User: The target is a phage protein from Lactobacillaceae.

Target sequence: MNNETATAMLNDETERVAIKDALRESALGYGDKLETPAAIDVIRDHENNLMDVYAQRQGDNYRVGFKTSTGYNWLTTVGRSELTKEASHEN

Starting minibinder: MTEEEVRRFLLSLFSIAVAKAMRRRGFSERDIERYVRRLRRIYESGKPARELLRELAAILREVKELARQ

Predicted starting complex, target first:
């Protein structure tokens, strides 16, 4: 990424936390079938199909991030049980 | 990534996050659709990526607080 905006967002603590929180919410409950990087979810339309959220298994954890033309950018980690566990307050 | 690519990434990420957070909290698909459209409207207002992030993040926070109450 050569965009100064993306760099500034990841260097700002509040903005970085917001991105990481959204990544965790998108990854929760996905499952533990990820042997290689796989898209967790995609909102597919032609204006929004630029990047997907990815997860990849790392032992007892998964790293979560996004993919660009230059490769994967891993921003956070979730536990394996977090990926497979439904929210405790779901009806 | 260009500014517009960052903006599209943020819309995609927060749309997924909000929808999943709402589904886990028992919201109907109709309510989820309303929130996702709200995120899209904010994106379509043309705000710079950092301002867009703030507004999208506020909506995710709102969703998480509503389910708590």

Model: Every structure and binding outcome here is a computed prediction, with no measurements behind it.

User: In the binder's first helix, Arg23 has no steady contact with the target. Characterise the effect of R23E on binding.

Model: Predicted binding is essentially unaltered, so the starting design remains the baseline. Glu23 makes no steady contact either, though binder Lys20 loses a hydrogen bond to the backbone of target Ser26. The charge reversal is probably tolerated because the side chain stays clear of the target.

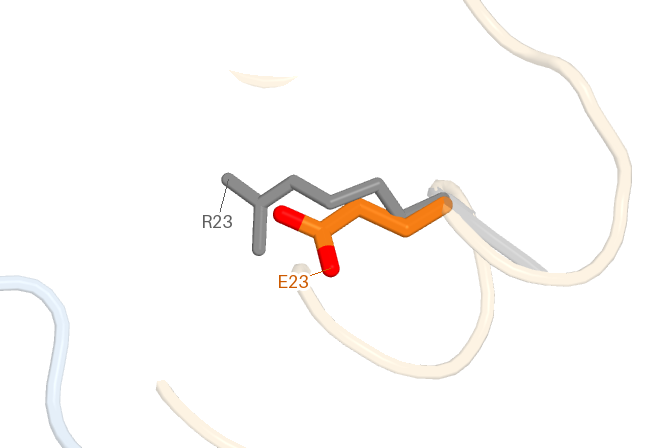
R23E, with no target residue near enough to draw; close-ups show the old side chain in gray, the new in orange and target residues in blue. Here and below, any dashes link polar atoms that lie close in one sampled model; only those that persist from model to model count as bonds in the text.

User: Binder Ala17 rests against target Ala22, while binder Glu33 and Ala67 have no lasting contacts. What do A17P, E33D and A67V together do to binding?

Model: They sharply weaken predicted binding and are dropped. No reliable pose emerges, and with three simultaneous swaps the loss can't be pinned on any one.

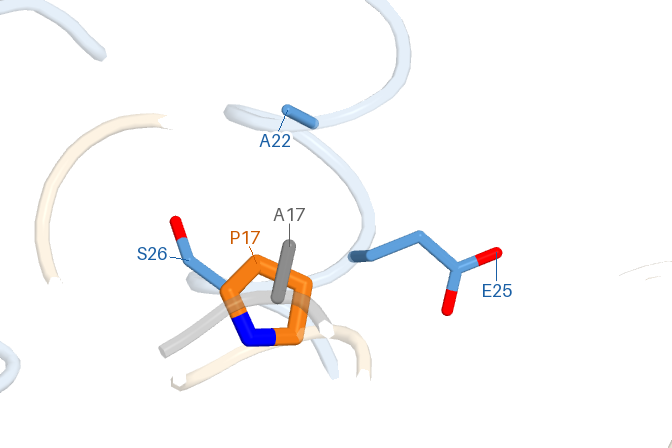
A17P overlaid on the baseline pose, with target Ala22, Glu25 and Ser26.

User: Leu13, in the binder's first helix, touches target Ala22 and Leu23. Is the L13Y variant a stronger binder?

Model: No, it's predicted to be far weaker, and the leucine stays. The variant has no dependable placement. Tyrosine's long ring and polar hydroxyl probably fit poorly against this nonpolar stretch of target helix.

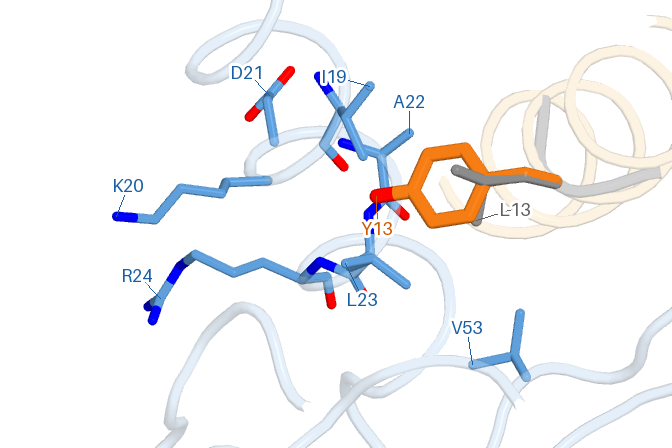
L13Y overlaid on the baseline pose, with target residues including Ile19, Ala22, Leu23 and Val53.

User: Lys64, in the binder's third helix, forms salt bridges with target Asp21 and Glu25. What would you expect K64E to do, if anything?

Model: Probably weaken binding severely, so Lys64 is retained. The prediction gives no trustworthy complex. A glutamate would face two other carboxylates, likely turning attraction into repulsion.

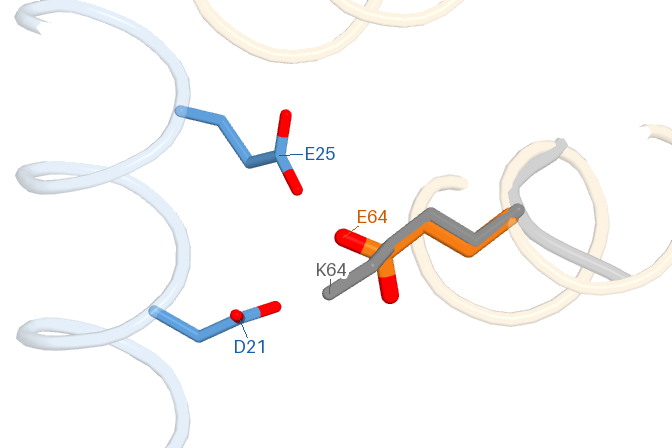
K64E overlaid on the baseline pose, with target Asp21 and Glu25.

User: Phe9, in the binder's first helix, lies against target Phe66. Does F9Q compromise binding relative to the baseline?

Model: Yes, heavily in the prediction, and it is discarded. No convincing pose remains. Polar glutamine is presumably a poor substitute for an aromatic ring against this hydrophobic strand residue.

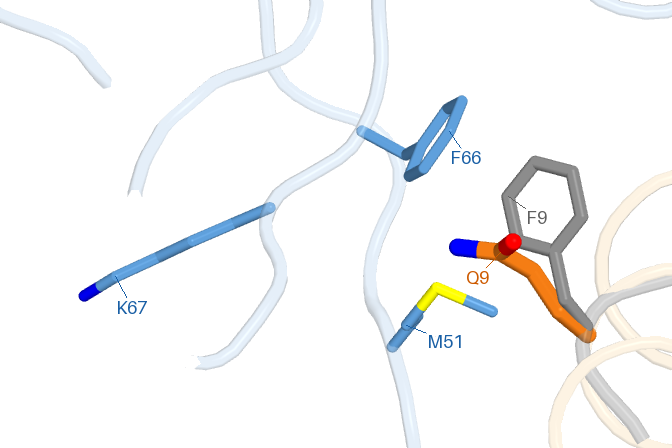
F9Q overlaid on the baseline pose, with target Met51, Phe66 and Lys67.

User: Binder Glu29 has no steady contact, and Leu60, in the third helix, touches target Ala22 and Glu25. Does the variant with E29R and L60Y weaken or strengthen the association?

Model: It is predicted to do neither, so neither swap is kept. Arg29 stays out of contact. Tyr60 lies against target Asp21 and Glu25 and hydrogen-bonds to the latter, but binder Lys64 loses its salt bridge to that same glutamate. The gains and losses may cancel.

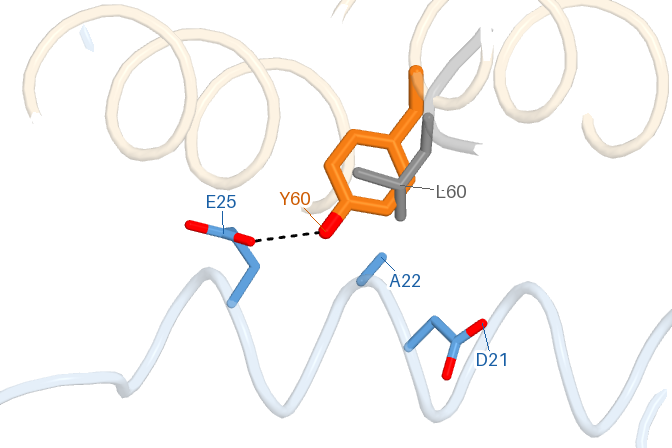
L60Y, with target Asp21, Ala22 and Glu25.

User: Binder Ala17 touches target Ala22, binder Leu60 touches target Ala22 and Glu25, and binder Asp31 has no steady partner. Characterise the combined effect of A17P, D31K and L60Y.

Model: Predicted binding improves, and this variant becomes the baseline. Pro17 meets both Ala22 and Glu25 of the target. Tyr60 rests on target Asp21 and Ala22, hydrogen-bonding to Asp21's side chain and backbone, while Lys31 makes no steady contact. Both rings may fit the target helix more closely, but this variant can't divide the credit. It does show that Pro17 isn't harmful in every setting.

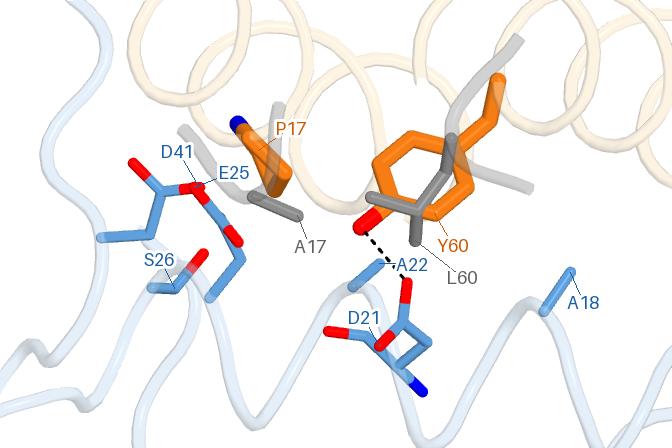
L60Y and A17P, with target residues including Asp21, Ala22, Glu25 and Ser26.

User: Binder Met1 now touches target Asn3, Phe66 and Leu75. Binder Val6 meets target Met1 and Ala6, and binder Leu13 meets target Ile19 and Leu23. What do M1K, V6I and L13A do to binding?

Model: They greatly weaken it in the prediction, leaving no credible pose, and all are dropped. Alanine may leave a cavity at position 13, and lysine brings charge to a largely nonpolar patch, but no swap is isolated.

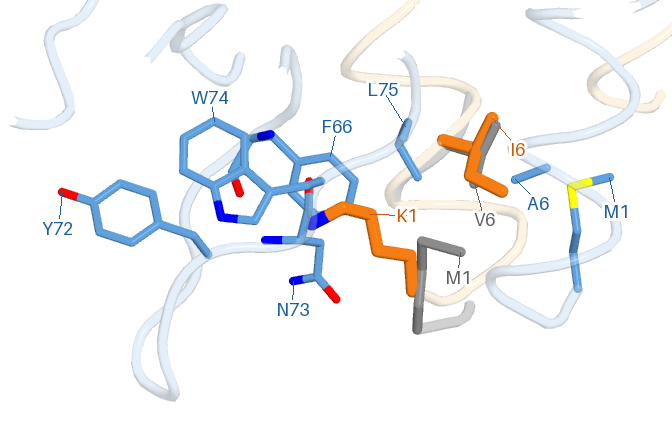
M1K and V6I overlaid on the baseline pose, with target residues including Met1, Ala6, Phe66 and Leu75.

User: Binder Met1 sits against target Asn3, Phe66 and Leu75, and Leu39, in the second helix, has no lasting contact. Is the variant with M1V and L39M a stronger binder?

Model: Yes, it's predicted to be stronger, and both swaps join the baseline. Val1 keeps the contact with target Phe66 and trades the others for Asn2 and Asn73. Met39 stays off the interface. Compact valine may seat the binder's tip better, though Met39 could help through the binder's own fold.

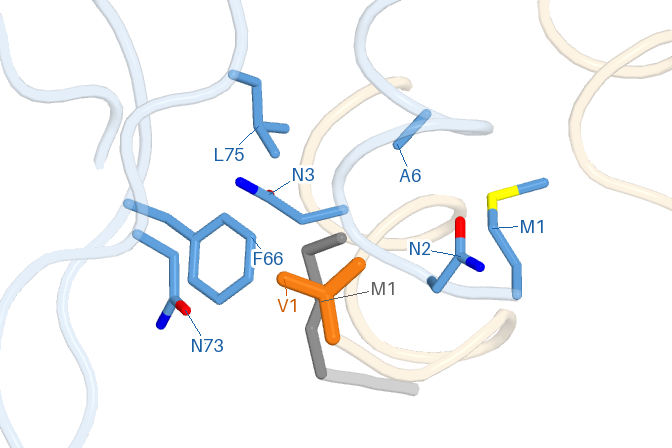
M1V, with target residues including Asn2, Asn3, Phe66, Asn73 and Leu75.

User: Binder Pro17 lies against target Ala22 and Glu25. What would you expect from P17D?

Model: Probably much weaker binding, so the proline stays. The model finds no reliable arrangement. Aspartate would put a negative charge against a nonpolar alanine and beside a glutamate, both likely to be costly.

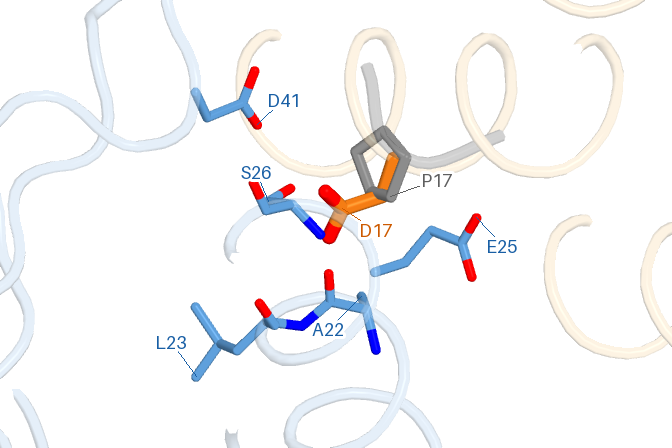
P17D overlaid on the baseline pose, with target residues including Ala22, Glu25 and Asp41.

User: Binder Ala21 touches target Glu25 and makes a backbone hydrogen bond to it. Does A21L compromise binding?

Model: No, it's a predicted improvement and is carried into the baseline. Leu21 keeps both interactions, and its larger side chain may cover more of the glutamate's hydrocarbon stem. Binder Ser12 also gains a hydrogen bond to target Asp45, while binder Lys64 loses its salt bridge to target Glu25, so the benefit may not be purely local.

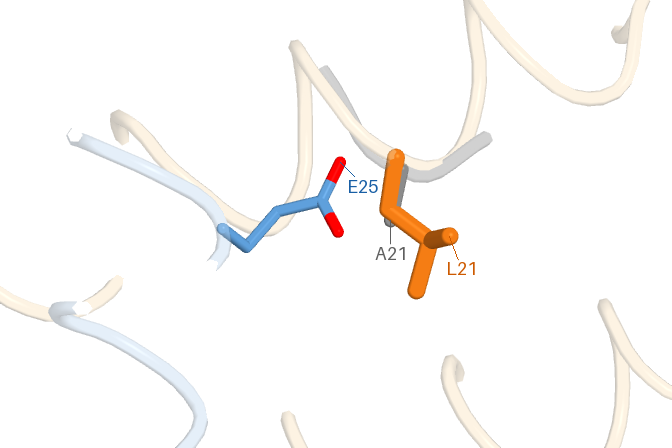
A21L, with target Glu25.

User: Ala49, in the binder's third helix, touches target Met1 and Met9. Does A49V weaken or strengthen the association?

Model: Neither, by the prediction, so the baseline keeps alanine. Val49 meets the same two methionines, with some contacts reshuffled along the binder's first helix. Their flexible side chains may simply make room for either small nonpolar residue.

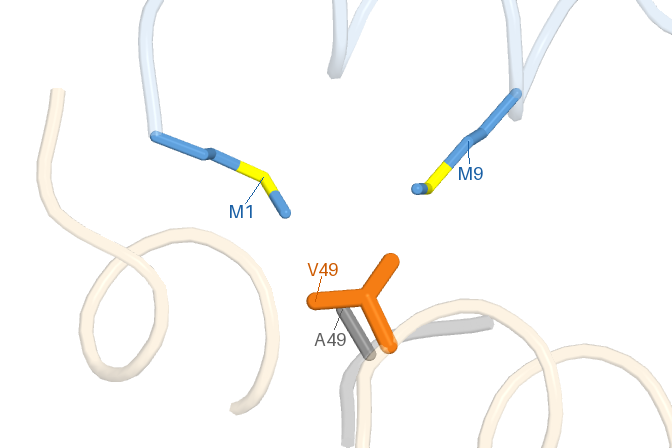
A49V, with target Met1 and Met9.

User: Binder Pro17 still contacts target Ala22 and Glu25. Characterise the effect of P17A.

Model: Predicted binding suffers, and Pro17 is retained. Ala17 touches the same two residues, so those contacts don't explain the loss, though binder Val6 and Leu10 lose contact with target Ala6 and Met9 respectively. Proline may shape the first helix to suit the target. This single swap shows that it contributes in the present baseline.

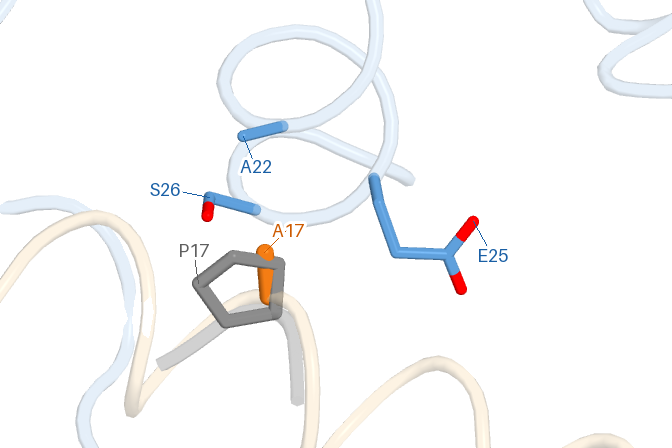
P17A, with target Ala22, Glu25 and Ser26.

User: Binder Lys20 lies along target Glu25, Ser26 and Leu28, hydrogen-bonding to the backbone of the last two. What does K20R do to binding?

Model: Nothing notable; predicted binding holds steady and lysine stays. Arg20 touches the same three residues, but bonds to the backbone of target Glu25 instead. Either long, positive side chain seems able to reach the carbonyls where this target helix ends.

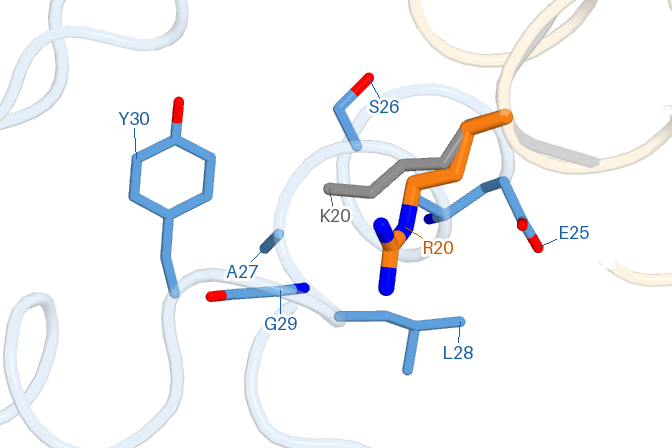
K20R, with target residues including Glu25, Ser26 and Leu28.

User: Binder Val1 touches target Asn2, Phe66 and Asn73, and binder Leu21 touches target Glu25. Binder Tyr60 meets target Asp21 and Ala22, hydrogen-bonding to the aspartate. Is the variant with V1M, L21K and Y60L a stronger binder?

Model: No, it's far weaker in the prediction, and none is kept. Binder Met1 meets target Phe66 and Leu75, Lys21 forms a salt bridge with target Glu25, and Leu60 lacks the tyrosine's hydrogen bonds. The pose shifts, separating binder Phe9 from target Phe66 and binder Leu10 from target Met9. One salt bridge apparently can't make up for those losses, though no single swap can be blamed.

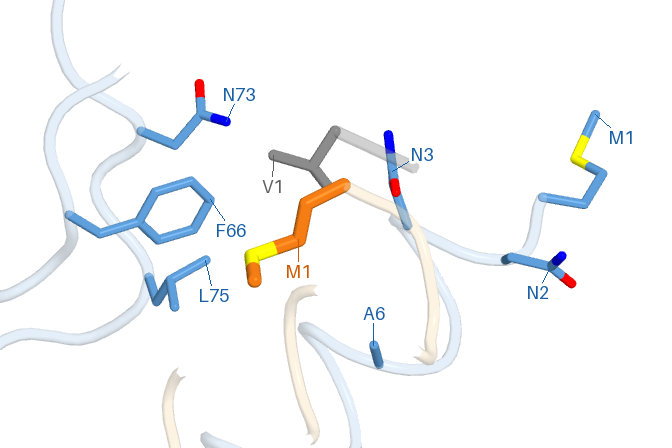
V1M, with target residues including Asn2, Phe66, Asn73 and Leu75.

User: Ser12, in the binder's first helix, hydrogen-bonds to target Asp45 and the backbone of target Met51. What would you expect S12R to do?

Model: Probably weaken binding, so serine stays. Arg12 forms a salt bridge with target Asp52 but gives up both of serine's bonds, and binder Leu11 and Ser15 lose hold of target Asn48. The long side chain likely doesn't fit where a small hydroxyl tucks against the target's loop.

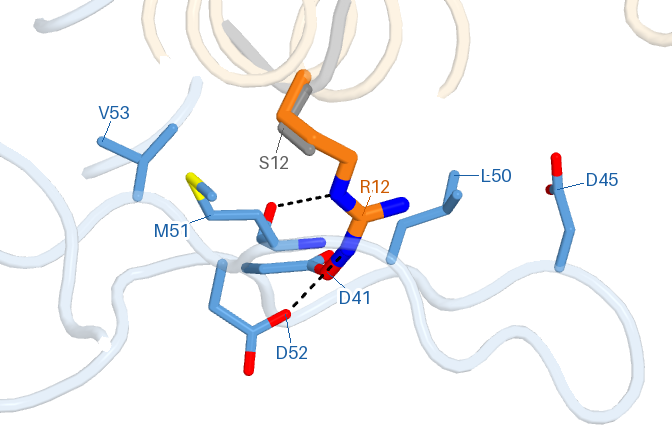
S12R, with target residues including Asp45, Met51 and Asp52.

User: Binder Glu3 touches target Met1, and binder Ile16 sits among target Ser26, Ile43, Arg44, Asp45 and Val53. Do E3A and I16V compromise binding?

Model: Yes, severely in the prediction, and both are dropped. No dependable pose is found. Shortening the well-enclosed isoleucine could leave a gap, but the loss of Glu3 may matter too.

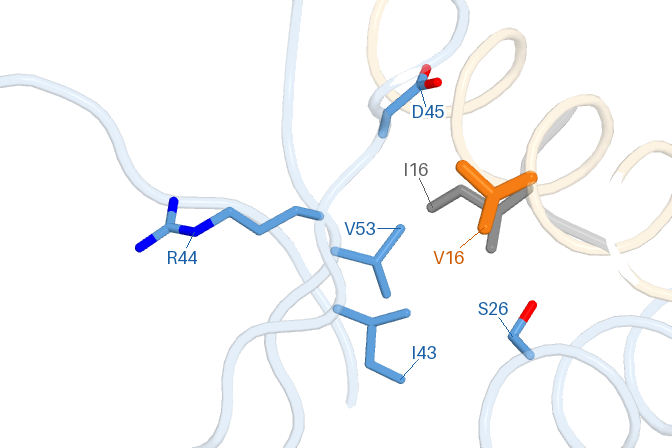
I16V overlaid on the baseline pose, with target Ser26, Ile43, Arg44, Asp45 and Val53.

User: Binder Ser12 bonds to target Asp45 and Met51. Does S12H weaken or strengthen the association?

Model: It is predicted to weaken it greatly, and Ser12 remains. His12 hydrogen-bonds to target Asp52 instead, and binder Leu11 and Ser15 again lose target Asn48, while binder Ile16 loses target Arg44. As with arginine, bulk seems to disrupt the fit against this loop, and a rigid ring may be harder still to accommodate.

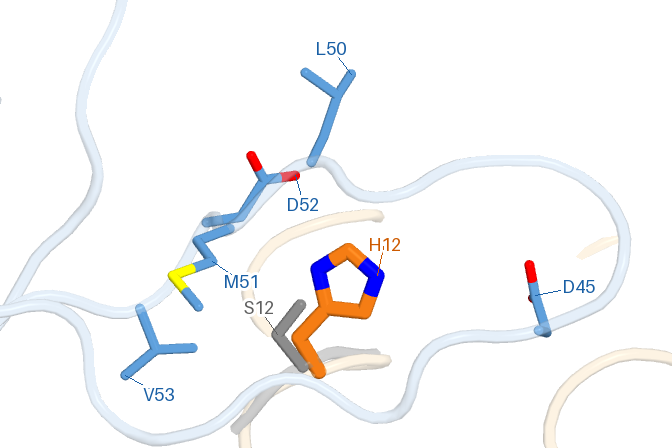
S12H, with target residues including Asp45, Met51 and Asp52.

User: Binder Arg24 forms a salt bridge with target Glu25 and touches target Leu28. Characterise the effect of R24H.

Model: Predicted binding is about the same, so the baseline stands. His24 makes no steady contact, and binder Lys20 and Leu21 each lose an interaction with target Glu25. These probably count for little at the interface's edge, where water competes for charged groups.

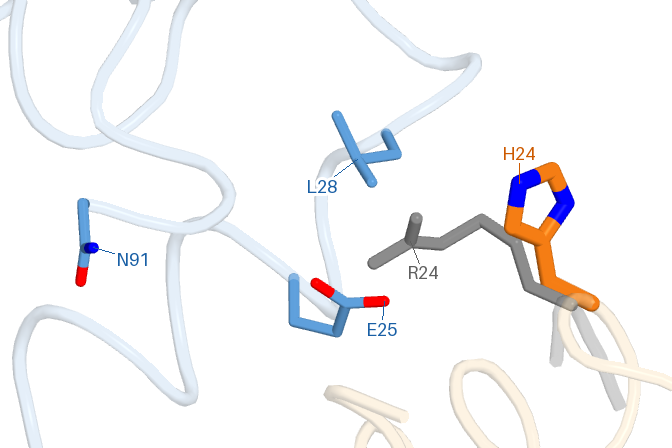
R24H, with target Glu25, Leu28 and Asn91.

User: Which design is best overall, and what does this target want from a binder?

Model: The best carries M1V, A17P, A21L, D31K, L39M and L60Y. It is predicted to bind far better than the start, with a confidently modelled interface.

Final sequence: VTEEEVRRFLLSLFSIPVAKLMRRRGFSERKIERYVRRMRRIYESGKPARELLRELAAIYREVKELARQ

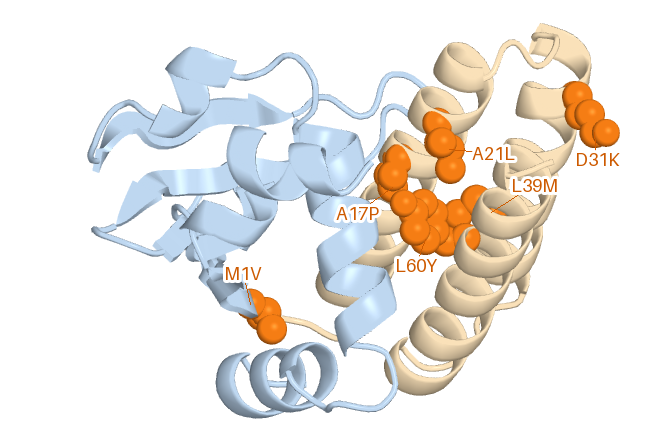
The final complex, with the target in pale blue, the binder in pale orange and side chains that differ from the start as orange spheres.

The predictions favor a closely fitted, nonpolar face on the binder's first helix. It needs aromatic Phe9 against the target's strands around Val53 and Phe66, and aliphatic Leu13 against target Ile19 and Leu23. Binder Ile16 fills the space by target Ile43 and Val53, though it is never changed alone. Against target Ala22 and Glu25, proline is preferred at binder position 17 in this design, and leucine beats alanine at 21.

Among the binder's polar positions, the predictions favor small, hydrogen-bonding Ser12 by target Asp45 and positive Lys64 facing target Asp21. Lysine or arginine serves at 20. Tyr60, bonded to target Asp21, and Val1, by target Phe66, are supported only in combination with other swaps. Binder positions 23, 24 and 49 tolerate the substitutions tried.

The predictions argue against negative charge at binder positions 17 and 64, a polar residue at 9, and extra bulk at 12 or 13. They also caution against gaining a salt bridge at the expense of a close fit.